Nanobody design against Nickel-responsive regulator 1

The target is Nickel-responsive regulator 1 from unclassified Candidatus Nanohaloarchaea, or possibly one domain of it.

Target sequence: MSVVSVSLNDKLLEDIDDFMDEQGFSGRSEVMRTAVRALLRDRKEISGLEGTVDAVIIVTHEDEDSGEIDDIQHDYQETIRTQLHNHMDEHKCLEVFMLHGEAEKVKELYNKFQASSKVEQAKIIVP

Starting nanobody, numbered sequentially along the chain: DVQLVESGGGLVQPGGSLRLSCAASESIFSTSIMAWYRQGPGEQRELVAVILESGYPAYADSVKGRFTISRDNAKNMVYLLMSNLRPEDTAVYYCNRALEEPWGQGTQVTVSS

Predicted starting complex, target first:
């Protein structure tokens, strides 16, 4: 078993501790292992997409981080057929992207949203 | 098996209003993102509005400010209130979980003077 150290901001650490208490995890390491497994599983689920596909990606982010969302999506304009936007509250935005195009482009876009520290949540829906 | 039945369409004059309804089985509503789509003559199906499990909505720019999506999870209903309708809103409207099959038959909305 390997031991590593990671750097987390205070708010995220508080959220992890709250989640741990609410869900009955025995410690932060267990929460982290579960989260990493879920992330890896999500990427495996889309790895089989091929050819031309339709998908919906849902992204939440803080209102002030819209520039990063715009930067990420810039290279995928030909794949994005529709973008819906709304404010969830004073601080959060909801983006919904309806995609049609090459599976590799869809996977790339989703993975970039998932990897961004400015994206609070990214979810993909495929047929 | 989930069944979705759209209703409430009809013929309406420009500037008019319609309320579309989508009835769904209990098994999908509290945990699902629901959407309205439309497909005009000779066009591809396009996403019009979505509503999250939490009740937060989002809209295509073409309908923002005119359409309102809402949900009633206790009744397994999703609604689309359409106001200030225009001829370009003419389409068959479909309700579904995002990209899920099968699609229902839809409900025809015709905006014509």
């Amino acid at each position: 078993m390997s031991v590593v150290s990671v750097s987390l901001n205070d708010k995220l650490l508080e959220d992890i501790d709250d989640f741990m208490d609410e869900q009955g995890f025995s410690g932060r390491s267990e929460v982290m292992r579960t989260a990493v497994r879920a992330l890896l599983r999500d990427r495996k689920e889309i790895s089989g997409l091929e050819g031309t596909v339709d998908a919906v990606i849902i992204v939440t982010h803080e209102d002030e981080d819209s520039g990063e969302i715009d930067d990420i999506q810039h290279d995928y304009q030909e794949t994005i057929r529709t973008q819906l936007h709304n404010h969830m509250d004073e601080h959060k935005c909801l983006e919904v992207f309806m995609l049609h195009g090459e599976a590799e482009k869809v996977k790339e876009l989703y993975n970039k949203f998932q990897a961004s520290s400015k994206v609070e949540q990214a979810k993909i829906i495929v047929p | 098996d989930v069944q979705l039945v759209e209703s409430g369409g009809g013929l309406v004059q420009p500037g008019g209003s319609l309320r579309l309804s989508c009835a769904a089985s209990e098994s999908i509503f509290s945990t699902s993102i629901m959407a309205w789509y439309r497909q005009g003559p000779g066009e591809q199906r396009e996403l019009v509005a979505v509503i999250l499990e939490s009740g937060y909505p989002a809209y295509a720019d073409s309908v923002k400010g005119r359409f309102t999506i809402s949900r009633d999870n206790a009744k397994n209903m999703v609604y689309l209130l359409m106001s200030n309708l225009r001829p370009e809103d003419t389409a068959v409207y479909y309700c579904n979980r995002a990209l899920e099959e099968p699609w229902g038959q839809g409900t025809q909305v015709t905006v014509s003077s």

All structures and changes in binding described here are computational predictions, not experimental observations.

Step 1. Y56F and Y59H, both in the binder's CDR2, leave predicted affinity essentially unchanged. Y56 lies against target M88 and hydrogen-bonds to its backbone. Phenylalanine gives up that bond but spreads over target N86, H87, M88 and L94, so broader contact may make up for the lost hydroxyl. At binder position 59, either ring only grazes target L84 and H85. The starting design remains the baseline.

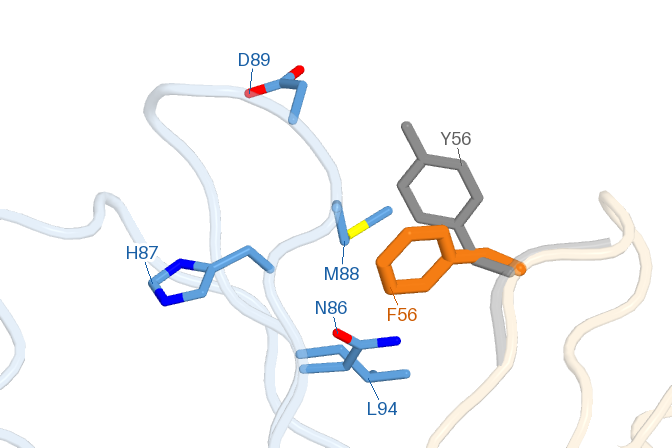
Y56F near target N86, H87, M88, D89 and L94, with the old side chain in gray, the new one in orange and target residues in blue. Throughout, dashed lines are the polar contacts of just the one model drawn; the text follows the consensus of the predictions, so the two can differ.

Step 2. With E53V in CDR2, the modelled interaction gets weaker. E53 forms a salt bridge with target K123, which an uncharged valine cannot replace. The variant has no reliable placement on the target, so the loss of this charge pair is a likely but inferred cause. The mutation is dropped.

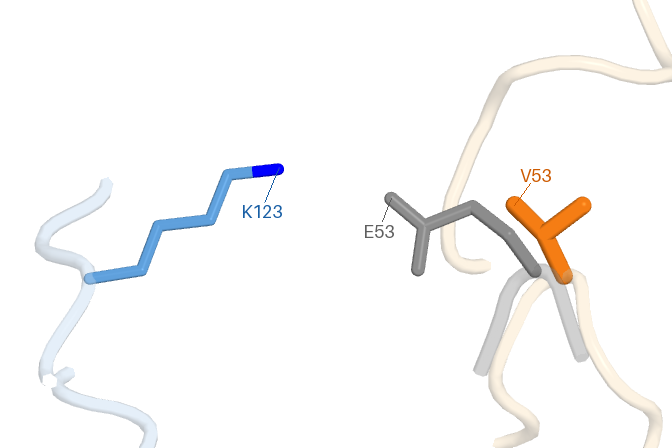
E53V beside target K123, with the variant laid onto the earlier design's pose.

Step 3. L52K and A58V, both in CDR2, decrease predicted affinity. In the baseline, binder L52 rests on target L94 and binder A58 on target L84. Lysine brings a charge to a nonpolar contact, and valine adds branched bulk where a methyl group sat. Either could be responsible, and the variant's pose is too uncertain to tell. Neither is kept.

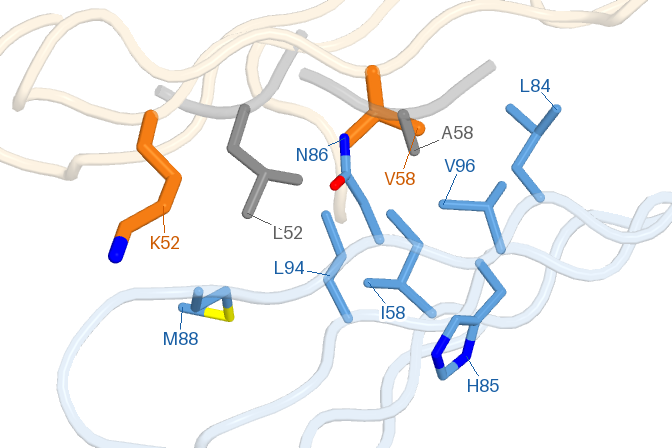
A58V and L52K among target I58, L84, H85, N86, M88, L94 and V96.

Step 4. Pairing L52T in CDR2 with L99W in CDR3 weakens the modelled interaction. Threonine is shorter and more polar than the leucine that reaches target L94. Binder L99 lies across target D54, A55 and V56, where a rigid indole may be hard to accommodate. No dependable pose emerges, the two effects cannot be separated, and both leucines stay.

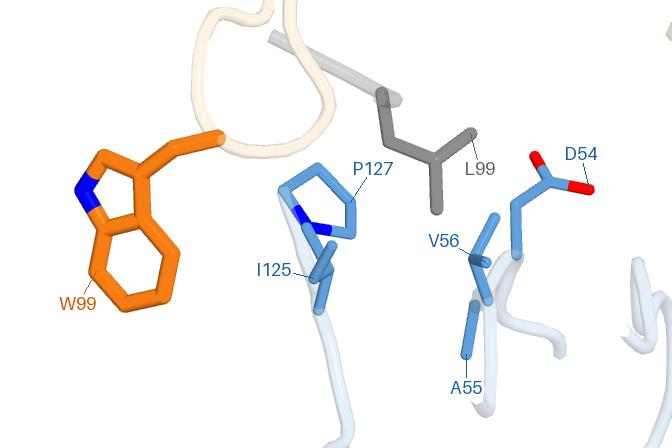
L99W near target D54, A55, V56, I125 and P127, with the variant laid onto the earlier design's pose.

Step 5. Predicted affinity decreases with the CDR2 mutations V50F and P57Y. Binder V50 sits against target L84 and V96, and P57 makes a backbone hydrogen bond to target N86. A phenyl ring might overfill the valine's space, or tyrosine might disturb the neighbouring backbone, but the new contacts cannot be read with confidence. The baseline stands.

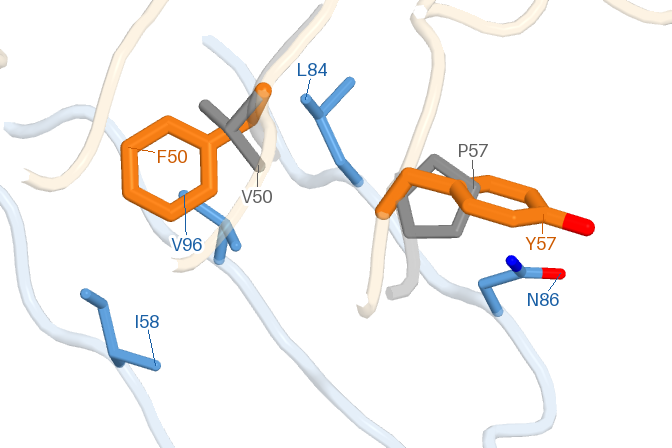
V50F and P57Y with target I58, L84, N86 and V96.

Step 6. I33Y in CDR1, together with L52S in CDR2, gives a weaker modelled interaction. Binder I33 touches target I58 and I125, and the variant, whose position is unresolved, trades it for a larger ring while shrinking the side chain facing target L94. All the polar or charged replacements of L52 so far accompany a decline, which suggests a need for a hydrophobic residue, though each comes with a second mutation. Both mutations are discarded.

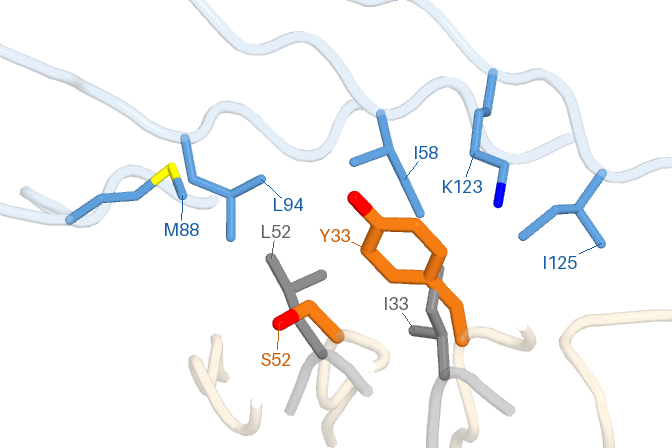
I33Y and L52S near target I58, M88, L94, K123 and I125.

Step 7. With Y56H and P57T in CDR2, predicted affinity increases. H56 keeps a ring against target M88 but loses the tyrosine's hydrogen bond to that residue's backbone, so here, as in step 1, the bond seems dispensable. T57 retains the backbone hydrogen bond to target N86. Replacing proline frees the backbone and adds a hydroxyl, which may suit this polar spot, but the contacts do not clearly explain the gain and neither mutation can be credited alone. Both enter the baseline.

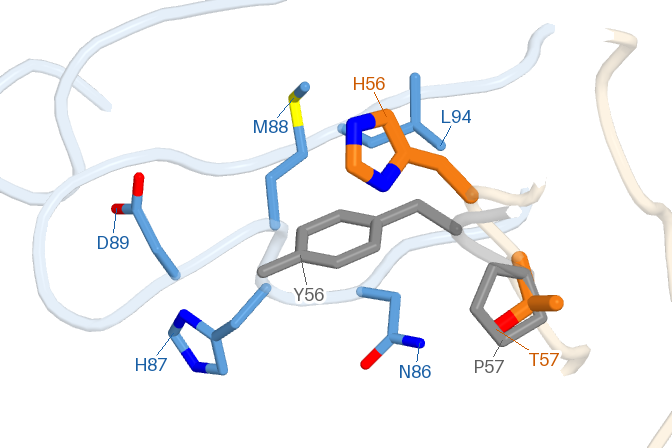
Y56H and P57T beside target N86, H87, M88, D89 and L94.

Step 8. L99D in CDR3 makes the modelled interaction much weaker. The leucine covers target D54, A55 and V56, and without it the binder has no well-defined pose. Aspartate removes nonpolar surface and puts a negative charge near the target's own D54, so lost burial and repulsion are both plausible causes. L99 is retained.

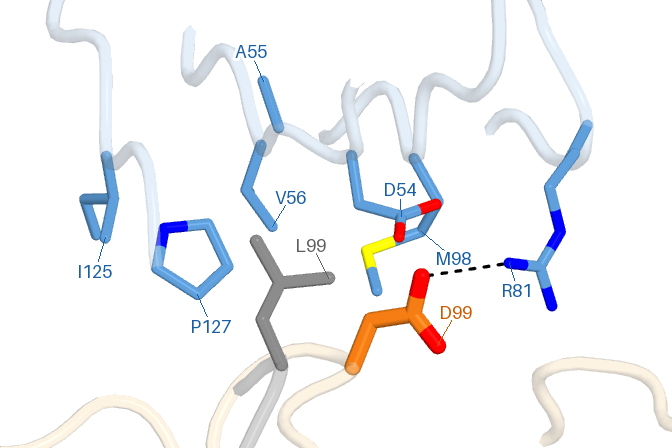
L99D with target D54, A55, V56, R81, M98, I125 and P127.

Step 9. Y59H in CDR2, now on its own, makes no appreciable difference to predicted affinity. The tyrosine brushes target L84, H85 and N86, and histidine just skims L84 and H85. Elsewhere, binder Q44 gains a hydrogen bond to target R81 and binder A98 meets target I125, with no net benefit. A smaller ring appears to be tolerated, but the baseline keeps Y59.

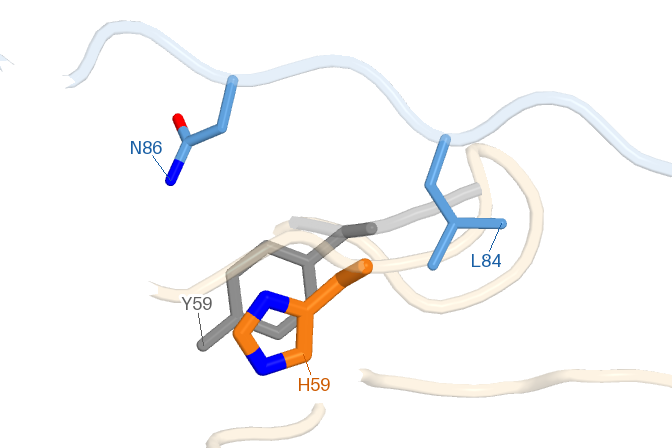
Y59H next to target L84 and N86.

Step 10. The modelled interaction gets weaker with V50P in CDR2. Valine supplies a compact hydrophobic contact with target L84 and V96. Proline is similar in size, but it lacks a backbone NH and fits poorly in a β-strand, so it may distort the base of the loop. The variant's pose is uncertain, and V50 stays.

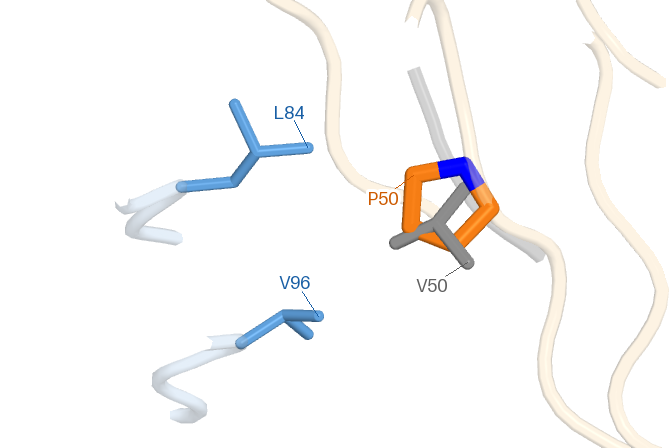
V50P facing target L84 and V96.

Step 11. Predicted affinity decreases sharply with H56R and A58M in CDR2. Arginine replaces the ring lying on target M88 with a long, charged chain, while methionine demands much more room than the alanine against target L84. With no trustworthy pose for the variant, the loss cannot be assigned to either mutation. Both are rejected.

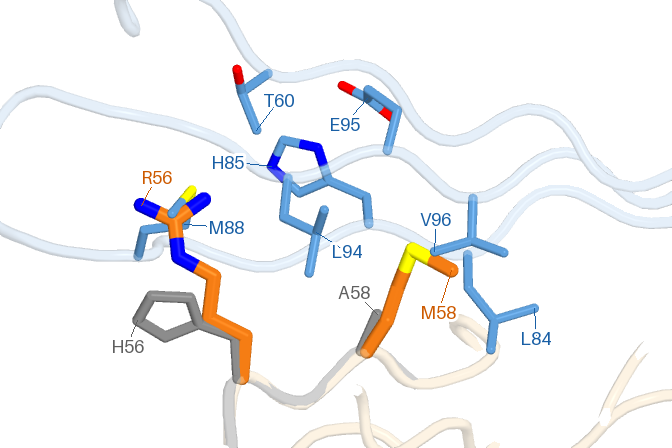
A58M and H56R near target T60, L84, H85, M88, L94, E95 and V96, with the variant laid onto the earlier design's pose.

Step 12. A58S alone, in CDR2, causes a large decrease in predicted affinity. Serine adds only a hydroxyl to the methyl group that meets target L84, yet the binder no longer settles into a clear position. Burying a polar group without a partner would be costly. Together with the valine and methionine variants, this suggests a tight, nonpolar site, and the baseline keeps A58.

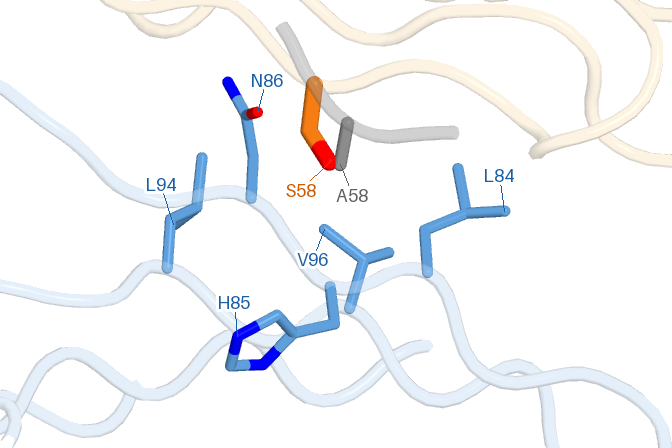
A58S among target L84, H85, N86, L94 and V96.

Step 13. H56M in CDR2 weakens the modelled interaction. Histidine rests against target M88, whereas the methionine variant cannot be placed reliably. Tyrosine, phenylalanine and histidine all appear at this binder position in designs that hold up, while methionine and arginine appear in ones that decline. A flat ring may therefore matter more than hydrophobicity alone. H56 remains.

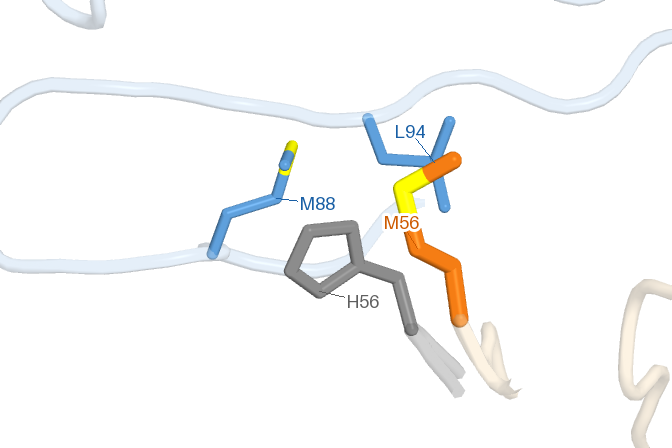
H56M beside target M88 and L94.

Step 14. With I33G in CDR1, the modelled interaction gets far weaker. In the current baseline, I33 contacts target I125. Glycine removes that side chain entirely and makes the backbone more flexible, and either effect could account for the loss, since the resulting pose is undetermined. The isoleucine is kept.

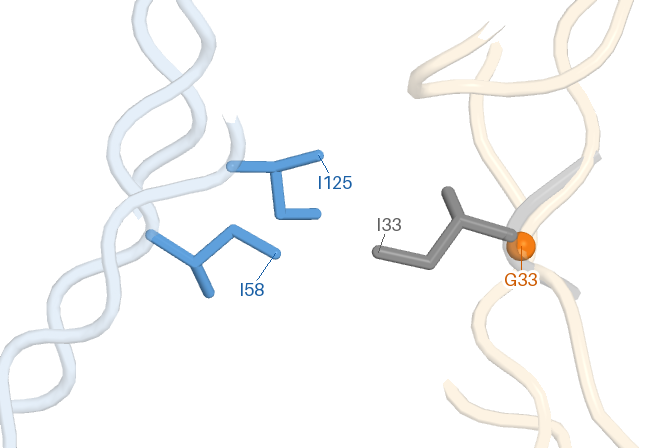
I33G near target I58 and I125, with the variant laid onto the earlier design's pose.

Step 15. A98V in CDR3 brings a large increase in predicted affinity. The alanine has no consistent contact with the target, whereas valine reaches target V56. The neighbouring binder L99 gains contact with target I125 and V126, and binder A58 with target H85, although binder K64 loses its hydrogen bond to the H85 backbone. The added methyl groups probably fill a hydrophobic gap and help seat CDR3 on the target's strands. V98 joins the baseline.

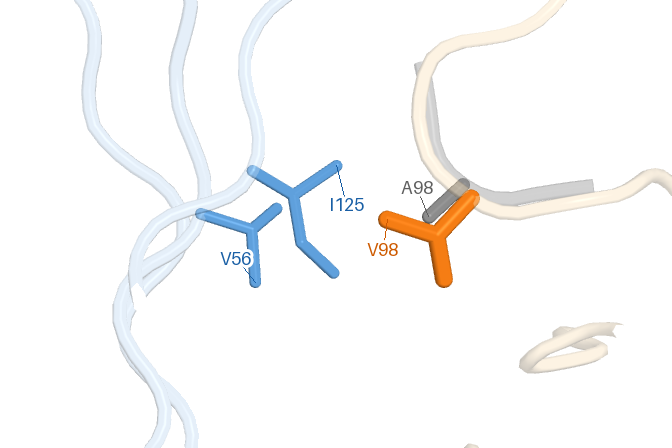
A98V with target V56 and I125.

Step 16. Y59W in CDR2 and V98Y in CDR3 together decrease predicted affinity steeply. In this baseline, Y59 makes a backbone-to-backbone hydrogen bond with target H85; tryptophan loses it and leans on target N86 instead. Binder Y98 still touches target V56 and also reaches target M98. However, binder L99 loses contact with target M98 and I125, and binder K64 with target N86. The larger rings seem to displace their neighbours, though their separate costs are unknown. Neither is carried forward.

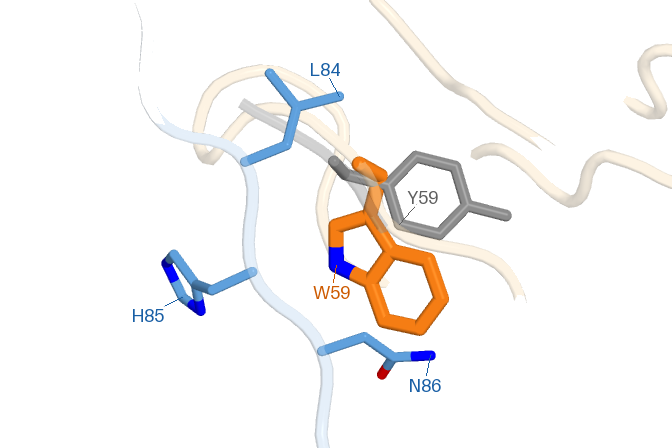
Y59W beside target L84, H85 and N86.

Step 17. A58L with Y59W, adjacent in CDR2, leaves the modelled interaction much weaker. Binder A58 meets target L84, H85 and L94, and leucine extends this to N86, E95 and V96. W59 again trades the backbone bond with target H85 for contact with N86. Binder T57 loses a hydrogen bond to target N86, binder K64 parts from the same residue, and binder L99 leaves target M98. The leucine's wider reach may reflect crowding, but W59 is shared with step 16 and could explain much of the loss. The baseline is unchanged.

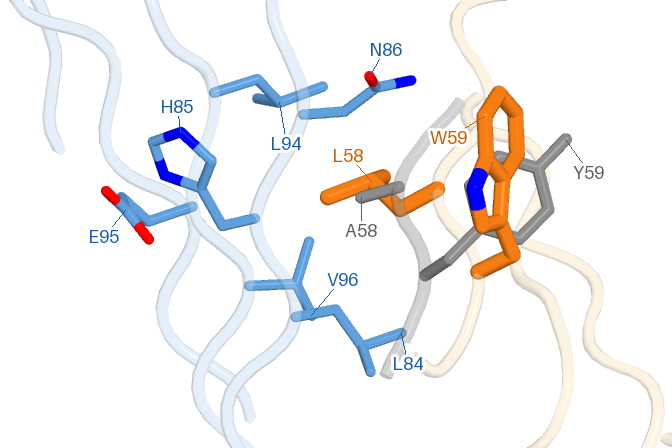
A58L and Y59W among target L84, H85, N86, L94, E95 and V96.

Step 18. Predicted affinity decreases with Y59T in CDR2. Threonine preserves the backbone hydrogen bond with target H85, so that bond is not enough to maintain the modelled strength. Binder A60 gains contact with target L84, while binder K64 loses contact with target N86. A ring of moderate size at position 59 may help support this edge of the interface, which would also fit the neutral result for histidine. Y59 stays.

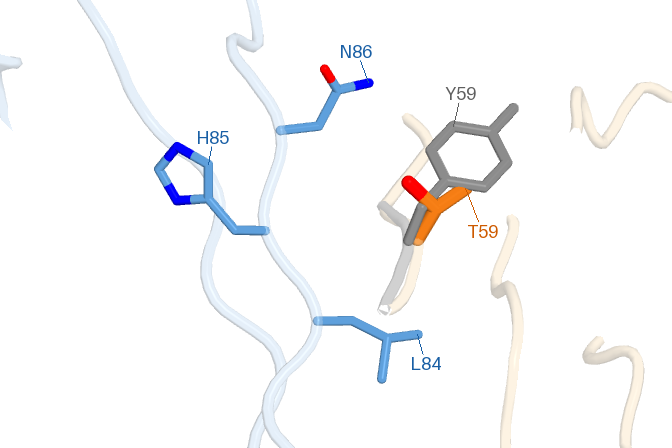
Y59T next to target L84, H85 and N86.

Step 19. Y59N in CDR2 and L99Y in CDR3 make the modelled interaction far weaker. N59 loses the backbone bond with target H85 and only brushes L84 and H85. Binder L99 spans target D54, A55, V56, M98, I125, V126 and P127. Tyrosine adds hydrogen bonds to the backbone of target A55 and the target's own L99, but lets go of I125 and V126. Binder A58 also separates from target L94, and binder K64 from target N86. The new hydrogen bonds apparently cannot offset these losses, although the two mutations are not tested apart. Both are dropped.

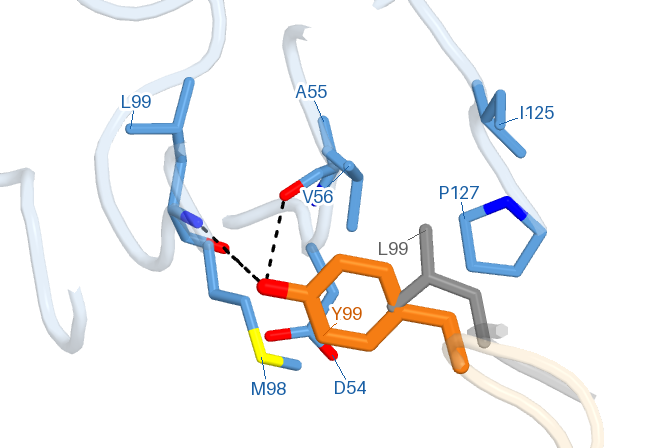
L99Y with target D54, A55, V56, M98, L99, I125 and P127.

The best design is the baseline set in step 15, which carries Y56H, P57T and A98V. Its predicted affinity is much higher than that of the starting design, and its interface is modelled with confidence.

Final sequence: DVQLVESGGGLVQPGGSLRLSCAASESIFSTSIMAWYRQGPGEQRELVAVILESGHTAYADSVKGRFTISRDNAKNMVYLLMSNLRPEDTAVYYCNRVLEEPWGQGTQVTVSS

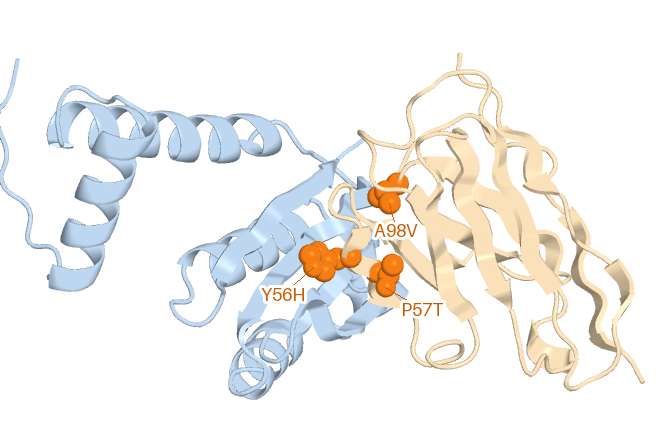
The whole final complex, with the target in pale blue, the binder in pale orange and the side chains that differ from the start as orange spheres.

The predictions favor a binder that covers the hydrophobic face of the target's strands with closely fitting aliphatic side chains. In CDR3, binder V98 meets target V56, the only single mutation to raise predicted affinity, and binder L99 spans target D54 to V56, M98 and I125 to P127. In CDR2, the favored residues are V50 against target L84 and V96, L52 against target I58 and L94, and a small, nonpolar A58 against target L84, H85 and L94. Binder I33 is also worth keeping, although it is not among the final design's contacts. Framework Y37 and L47 cover target M98, with L47 also reaching L84, but neither is varied here.

Around that core, the predictions favor an acidic residue at binder position 53 for target K123, a ring at 56 for target M88, and a ring no larger than tyrosine at 59. Binder T57 hydrogen-bonds to target N86, and the Y59 backbone pairs with that of target H85. Framework D61 and K64 add hydrogen bonds to target H85, as does Q44 to target R81, though their value is untested.

The clearest things to avoid in the binder, each predicted from a single mutation, are aspartate at 99, serine at 58 and glycine at 33, followed by proline at 50, valine at 53, methionine at 56 and threonine at 59. Paired mutations also argue, less firmly, against polar residues at 52, anything larger than alanine at 58, tryptophan at 59 and aromatic rings at 33, 50, 98 or 99. In these models, extra bulk helps when it modestly fills a gap, and larger side chains that add contacts can still come with a weaker predicted interaction when their neighbours lose theirs.